# Mutating a minibinder against a Gemmatimonadota carrier domain-containing protein

The surface covered by the binder was largely helical, a stretch of aliphatic and aromatic side chains mixed with acidic and basic ones. It belonged to a carrier domain-containing protein from a Gemmatimonadota bacterium. Every structure and every effect on binding described here was predicted by computation, and none was measured.

Target sequence: MTTGGGDGEIQTEIVKAALLRGRMCESVGDVVRTSRNWDIPAGGSLFLLGLFSDIKMLLGVPVSEILEDIDVTDAVRDAILDHEGPGGTILAAVEGYMEADWDRAEGGIGRLGADASTLFDVYVDSIAWAGDRMAYHKDAA

Starting binder sequence: MKKIEKIAKIIKEIKKFVYLLNGGNMTEDAKKIVELFLETMKEKFGLSDEEYKKLKEEVFKDL

Structure prediction before any mutation:
Amino acid sequence: MTTGGGDGEIQTEIVKAALLRGRMCESVGDVVRTSRNWDIPAGGSLFLLGLFSDIKMLLGVPVSEILEDIDVTDAVRDAILDHEGPGGTILAAVEGYMEADWDRAEGGIGRLGADASTLFDVYVDSIAWAGDRMAYHKDAA
Amino acid sequence: MKKIEKIAKIIKEIKKFVYLLNGGNMTEDAKKIVELFLETMKEKFGLSDEEYKKLKEEVFKDL
């Protein structure tokens, strides 16, 4: 007998985690765009990239099916599916950091011209942002 | 039109995600979560109030 599934606390944490990953990808992009003259995807695209990379695991469906319905740019699709391009490198670094795979995270952020302190700073700010976002909707209840 | 249409498709996928999290129901809490993403998209893509209204109507049209 389980009490999960319908518990608002569990859904809140899943939503917060998705927001966190999206915000981290966006924020890393903002930082590295100034460090290197790469063709870094726009911030909104990076937010979606991080968001949908997390959601695909939770939905249990092939991410390609989700991406067909959304009409995202080729860059976002390639980053999610194959970790290709600057967006894919950002995603790999963020995924590594969130999974505590420090070698992967450091390698990824290093290829982007930054270092692990960037990931730490982004993480701290993103946690605060996600928390503020969720608190807003508690007031709407 | 193209911008709003793309964002609407994105939110509809998020709506499916929220729907599944709630065991196949769009409870009031589930709708609030969808609205959270709608407001986030308004910010991230710089939507006007008119664009946001159209987006919200399109997203909730199928409920």

The 63-residue starting binder could not be placed on the target with confidence. Each candidate was made from the running best and compared with it.

## Lys6→Asp

With Lys6→Asp, the binder may well bind the target just as before. The mutation reversed a charge in the binder's first helix, but neither version had a reliable pose from which to read contacts. The starting design remained the running best.

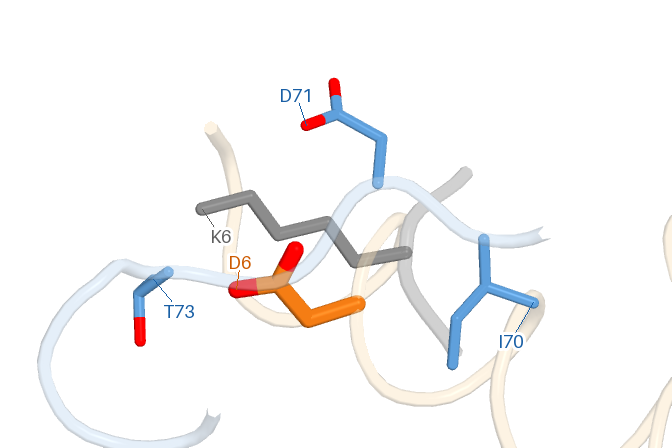
Lys6→Asp near target Ile70, Asp71 and Thr73, with the old side chain gray, the new one orange and target residues blue. The close-ups each come from a single predicted structure, whose polar contacts are dashed; the text follows the consensus of the predictions, so the two can differ.

## Met41→Leu

In the Met41→Leu variant, predicted recognition of the target was better. A credible pose emerged, with Leu41 of the second helix resting against target Phe47. Leucine is less flexible than methionine and suits helices, so it may have steadied this nonpolar contact or the binder's own fold. This candidate became the running best.

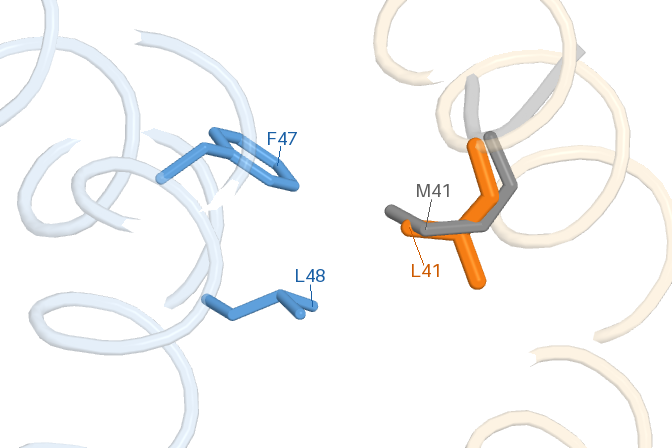
Met41→Leu beside target Phe47 and Leu48.

## Ile10→Val

The Ile10→Val variant's modelled grip on the target was no tighter or looser than before. Valine, one carbon smaller, met the same target residues from the first helix as isoleucine had: Leu48, Phe52 and Ile70. Either branched side chain apparently served this hydrophobic patch. The mutation was not kept.

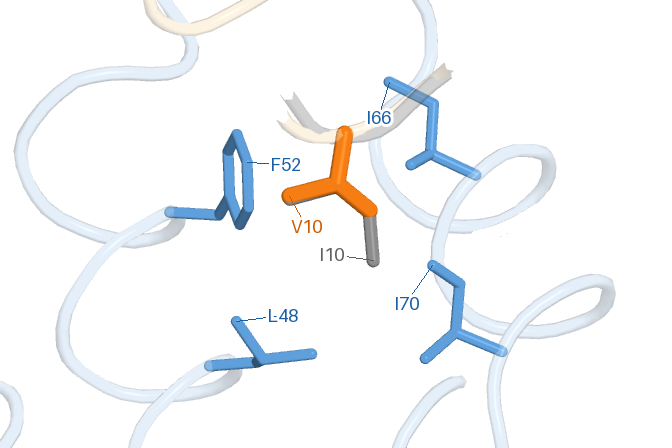
Ile10→Val with target Leu48, Phe52, Ile66 and Ile70, the old binder superimposed on the new pose.

## Asp29→Met

The binder bearing Asp29→Met was predicted to stick to the target worse than the running best. Asp29, in the second helix, had made no lasting contact with the target, yet the pose became uncertain without it. The contacts did not explain the loss, and aspartate stayed.

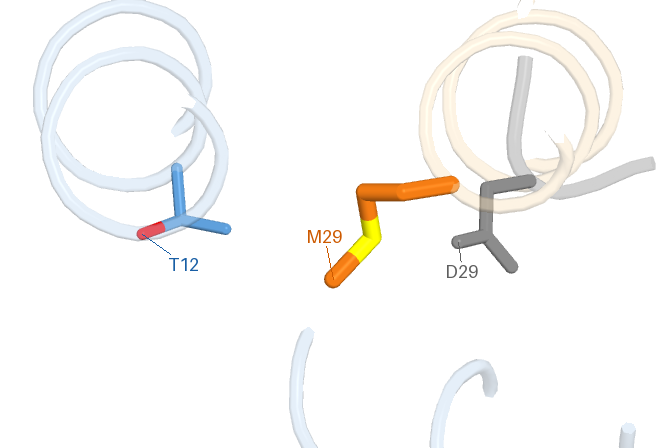
Asp29→Met near target Thr12.

## Leu36→Ala

With Leu36→Ala, the binder was expected to bind the target far less avidly. From the second helix, Leu36 had lain against target Leu19, Arg133, Met134 and His137, and the alanine variant had no dependable pose. A lone methyl group was probably too small to fill that space. Leucine was retained.

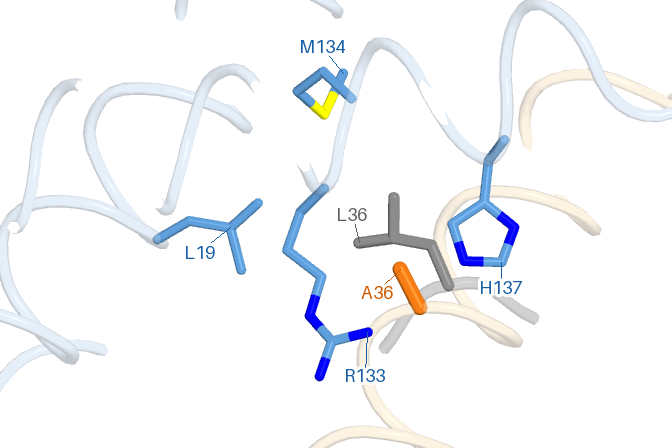
Leu36→Ala among target Leu19, Arg133, Met134 and His137.

## Glu13→Tyr

In the Glu13→Tyr variant, computed recognition of the target was far better. Glu13, in the first helix, had touched target Phe52, Ile66 and Asp69, placing its negative charge near that of the aspartate. Tyrosine preserved those contacts, reached target Ile70 and formed a hydrogen bond with Asp69. Binder Lys9 also gained a hydrogen bond to the Asp69 backbone, and binder Lys12 a salt bridge to its side chain.

Tyrosine probably suited both halves of this site, offering a ring to the hydrophobic residues and a hydroxyl to the acid while removing the repulsion. This candidate became the running best.

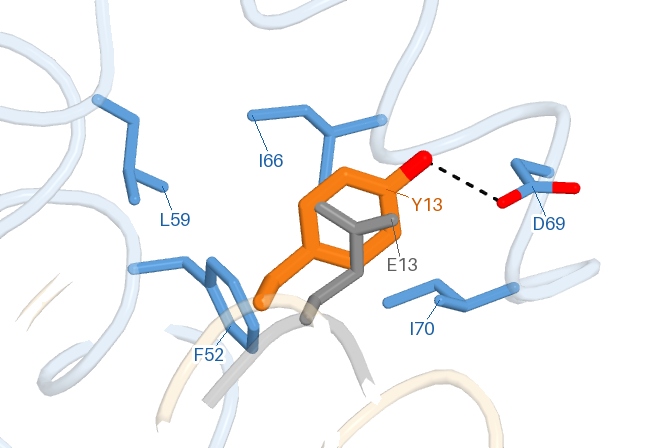
Glu13→Tyr with target Phe52, Leu59, Ile66, Asp69 and Ile70.

## Ile10→Val in the Tyr13 background

The Ile10→Val variant's predicted grip was again about as tight as the running best's. Contacts with target Leu48, Phe52 and Ile70 persisted, so the nearby tyrosine had seemingly not made the extra carbon important. Isoleucine stayed.

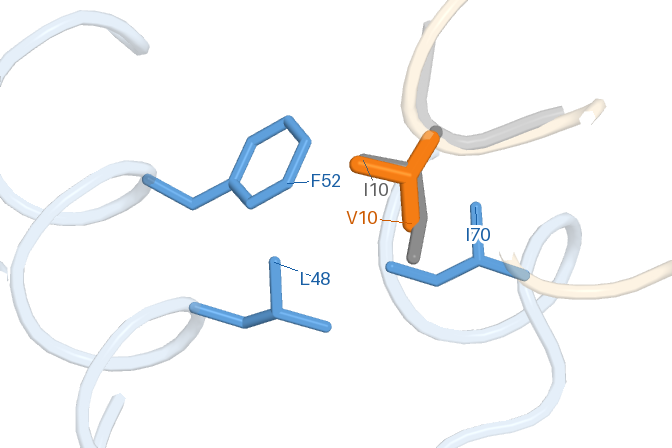
Ile10→Val against target Leu48, Phe52 and Ile70.

## Lys12→Ser

The binder bearing Lys12→Ser was expected to stick to the target as well as the running best. The short, neutral serine gave up the salt bridge from the first helix to target Asp69 and found no stable partner. That ion pair evidently added little, as is common when water competes for the charges. The mutation was not adopted.

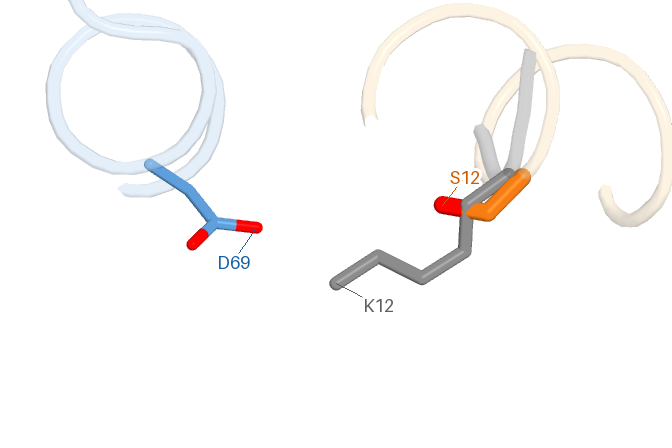
Lys12→Ser near target Asp69.

## Phe37→Leu

With Phe37→Leu, the modelled binder bound the target far less avidly. Phe37, in the second helix, had spanned target Val15, Leu19 and Leu51, whereas leucine reached only Leu19. Binder Ile14 also lost touch with target Leu51, and binder Leu36 with target Leu19. The smaller side chain was still hydrophobic, so the ring's size and shape probably mattered, both directly and in supporting its neighbours. Phenylalanine was retained.

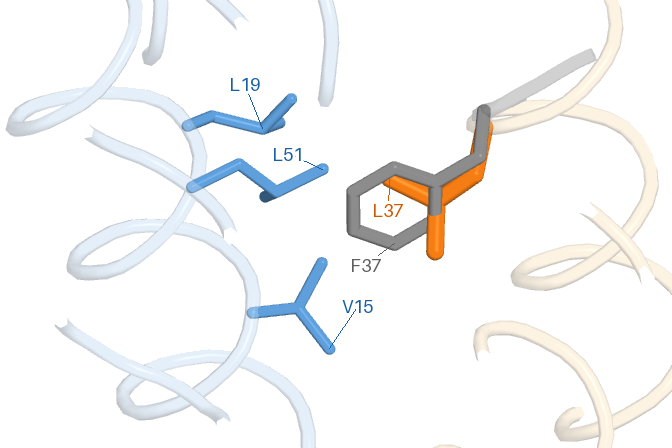
Phe37→Leu facing target Val15, Leu19 and Leu51.

## Ile33→Val

In the Ile33→Val variant, predicted recognition of the target was intact. Both side chains reached target Val15 from the second helix. Elsewhere, binder Lys16 lost its hydrogen bond to the backbone of target Leu59, at no evident cost. The running best was unchanged.

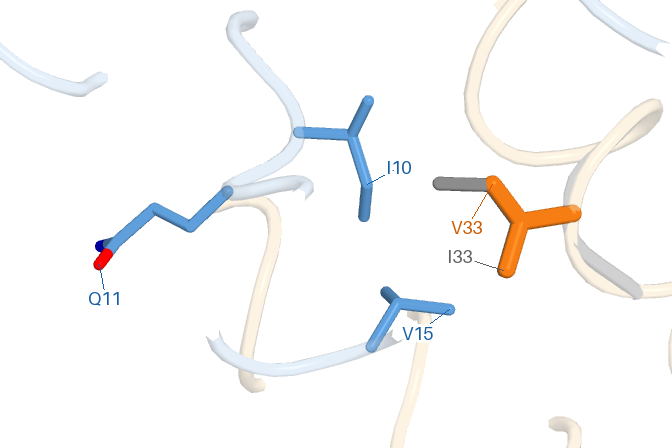
Ile33→Val near target Ile10, Gln11 and Val15.

## Ile10→Val + Glu35→Leu + Glu39→Asp + Thr40→Ile

The modelled grip of the Ile10→Val + Glu35→Leu + Glu39→Asp + Thr40→Ile variant was tighter than before. Val10 kept its predecessor's contacts. In the second helix, Leu35 only grazed target His137, as glutamate had, and Asp39 preserved a hydrogen bond to that histidine. Ile40 stayed against target Phe47 and Trp129 but lacked threonine's hydrogen bond to Arg133. Binder Leu36 drew away from target Leu19 and Met134, and binder Glu43 lost a salt bridge with target Arg133.

A fully nonpolar residue beside two aromatic rings may have helped, but the contacts showed no clear source of the gain. Val10 had been neutral alone and the other mutations were not tested singly, so none could take the credit. All four passed into the new running best.

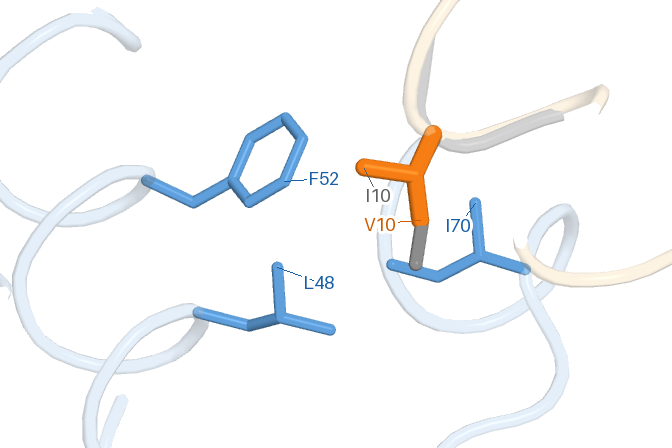
The Ile10→Val mutation of this candidate, with target Leu48, Phe52 and Ile70.

## Leu20→Ala + Leu36→Arg + Phe37→Glu + Phe45→Tyr

The binder bearing Leu20→Ala + Leu36→Arg + Phe37→Glu + Phe45→Tyr was predicted to stick far worse than the running best. No trustworthy pose remained. Binder Leu20 had touched target Leu58, and binder Phe45 had covered target Gly44 and Leu48. Arg36 brought a positive charge to a position beside target Arg133, while Glu37 put an acid where a ring had met Val15, Leu19 and Leu51. These charges were plausible causes, though their effects could not be separated from the rest. The candidate was discarded.

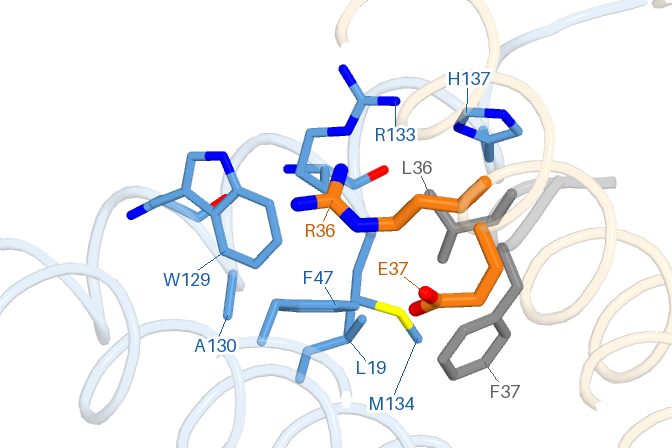
Leu36→Arg and Phe37→Glu superimposed on the earlier design's pose, near target Leu19, Phe47, Trp129, Arg133, Met134 and His137.

## Lys9→Tyr + Lys16→Arg + Val18→Phe + Phe45→Lys

With Lys9→Tyr + Lys16→Arg + Val18→Phe + Phe45→Lys, the binder was expected to bind far less avidly. Its placement became uncertain. In the first helix, Lys9 had formed a salt bridge and a backbone hydrogen bond with target Asp69, Lys16 had bonded to the backbone of target Leu59, and Val18 had just brushed target Ile10. Losing the Lys9 charge, or substituting lysine for the ring over target Gly44 and Leu48, could have contributed. No mutation was isolated, and none was kept.

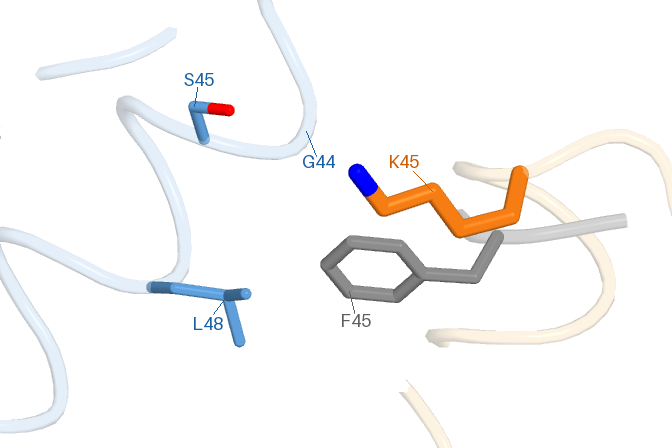
The Phe45→Lys mutation of this candidate, near target Gly44, Ser45 and Leu48.

## Lys32→Ser

In the Lys32→Ser variant, computed recognition of the target was preserved. Lys32, in the second helix, had only skimmed target His137 and Lys138, and serine skimmed His137 alone. Binder Tyr13 gained contact with target Leu59, and binder Glu43 paired again with target Arg133, without clear benefit. The position seemed peripheral, and lysine stayed.

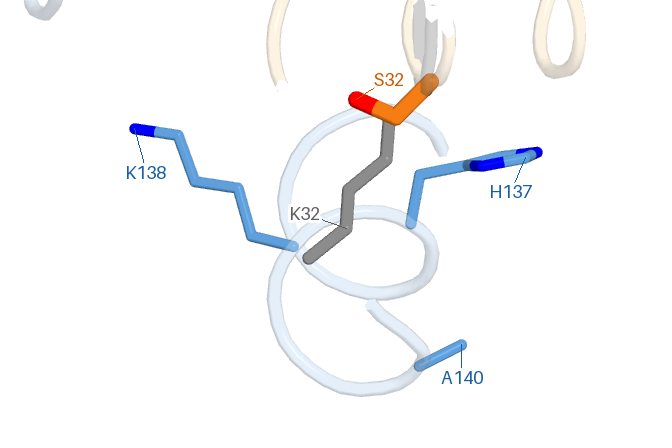
Lys32→Ser near target His137, Lys138 and Ala140.

## Asp29→Met in a later background

The Asp29→Met variant's predicted grip was this time no tighter or looser than before. Methionine lightly touched target His137, while binder Leu21 and Asn22 lost contact with target Ile10. The same mutation had been harmful earlier, so its effect depended on the background, perhaps because the improved interface better tolerated a disturbance. It was not carried forward.

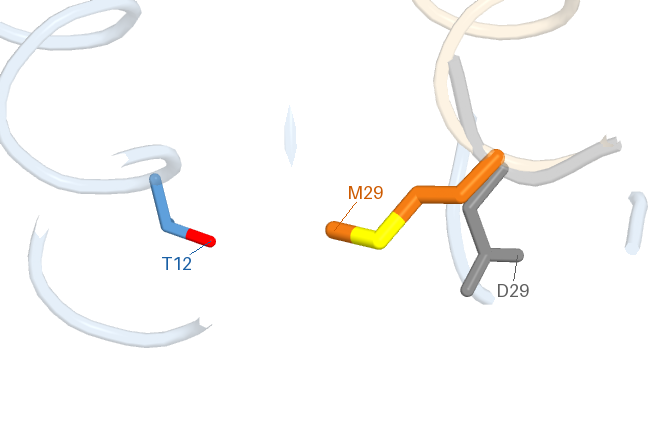
Asp29→Met in the later background, near target Thr12.

## Leu36→Trp

The binder bearing Leu36→Trp was expected to stick to the target worse than the running best. Leucine had contacted target Arg133 and His137, whereas tryptophan met Val15, Met134 and His137. Binder Ile40 additionally reached target Leu19 and Arg133, and binder Glu43 regained its salt bridge with Arg133. The added contacts thus brought no advantage. Together with the alanine result, this suggested a site best fitted by a medium-sized side chain, and leucine remained.

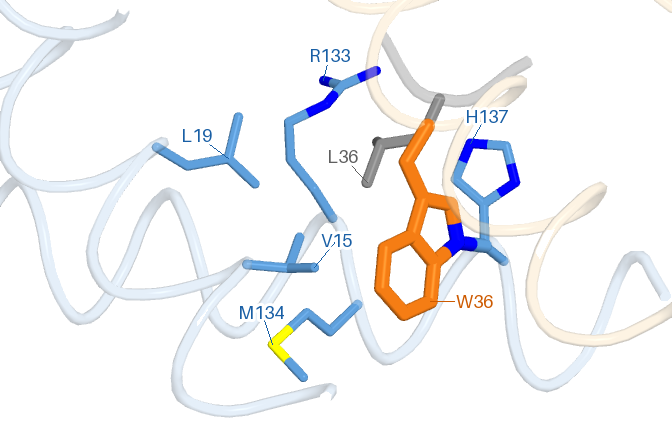
Leu36→Trp among target Val15, Leu19, Arg133, Met134 and His137.

## Ile33→Val in a later background

With Ile33→Val, the binder may well bind the target just as before. Isoleucine now touched target Ile10, Val15 and Met134, and valine kept all but Met134. Binder Tyr13 picked up target Leu59, while binder Asn22 lost target Ile10. Shortening this residue again appeared harmless, and the running best stood.

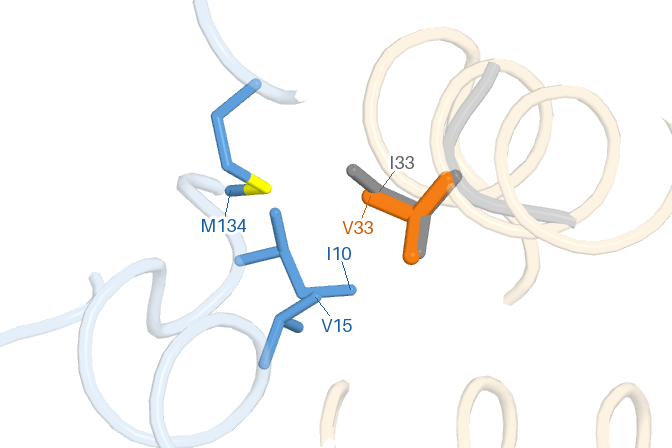
Ile33→Val with target Ile10, Val15 and Met134.

## Lys9→Pro + Ile14→Ser + Leu36→Trp + Lys44→Met

In the Lys9→Pro + Ile14→Ser + Leu36→Trp + Lys44→Met variant, predicted recognition was far poorer. The binder could no longer be positioned reliably. Proline removed the charge paired with target Asp69 and may have distorted the first helix, while serine replaced a nonpolar residue that had touched target Leu51. Binder Lys44 had lain against target Phe47 and paired with Glu26, albeit near the like charge of Arg23. Methionine could not form that salt bridge. Trp36 alone had caused a smaller loss, so the other mutations probably added to it. The candidate was set aside.

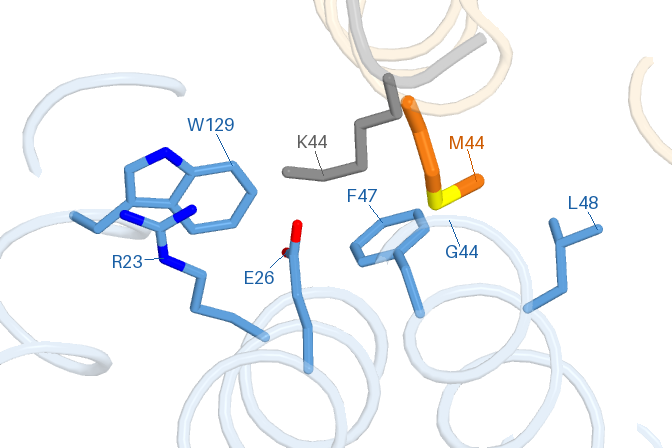
Lys44→Met superimposed on the earlier design's pose, near target Arg23, Glu26, Phe47 and Trp129.

## What the predictions favored

The best design overall carried Ile10→Val + Glu13→Tyr + Glu35→Leu + Glu39→Asp + Thr40→Ile + Met41→Leu. It had a confidently modelled interface and was predicted to bind far better than the starting design.

Final binder sequence: MKKIEKIAKVIKYIKKFVYLLNGGNMTEDAKKIVLLFLDILKEKFGLSDEEYKKLKEEVFKDL

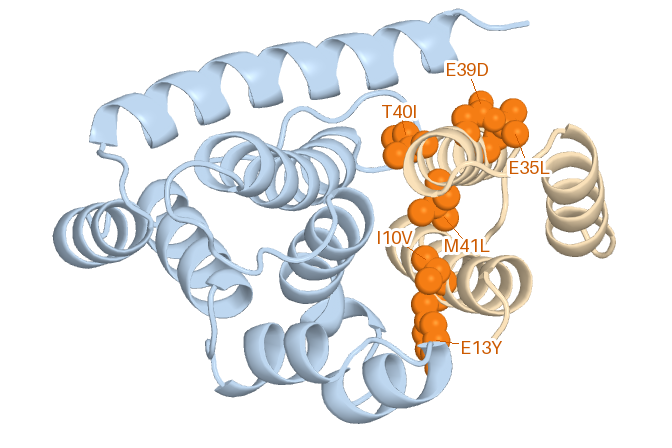
The final complex, with the target pale blue, the binder pale orange and side chains that differ from the start as orange spheres.

The predictions favored a broad hydrophobic face spread over both binder helices. On the first, the clearest preference was for Tyr13, with its ring against target Phe52, Ile66 and Ile70 and a hydrogen bond to Asp69. Binder position 10 accepted isoleucine or valine. Binder Ile14, Phe17, Leu20 and Leu21 extended the face across target Ile14, Leu51, Ile55 and Leu58, although none was tested alone.

On the second helix, the predictions favored a large aromatic ring at position 37 and a medium-sized aliphatic residue at 36, with isoleucine or valine at 33. Leucine was preferred to methionine at 41, though it made no steady target contact in the final model. Binder Ile40 and Phe45 covered the region around target Phe47, Leu48 and Trp129. Binder Lys9, Asp39 and Lys44 supplied polar partners for target Asp69, His137 and Glu26, respectively, but their separate contributions were unresolved. Binder positions 12 and 32 tolerated serine.

The predictions argued against an acid at binder position 13 beside target Asp69, a smaller residue at 37, and either a very small or a very bulky one at 36. Less certainly, since these appeared only in combinations, they disfavored charges in the binder's hydrophobic face and proline within its first helix.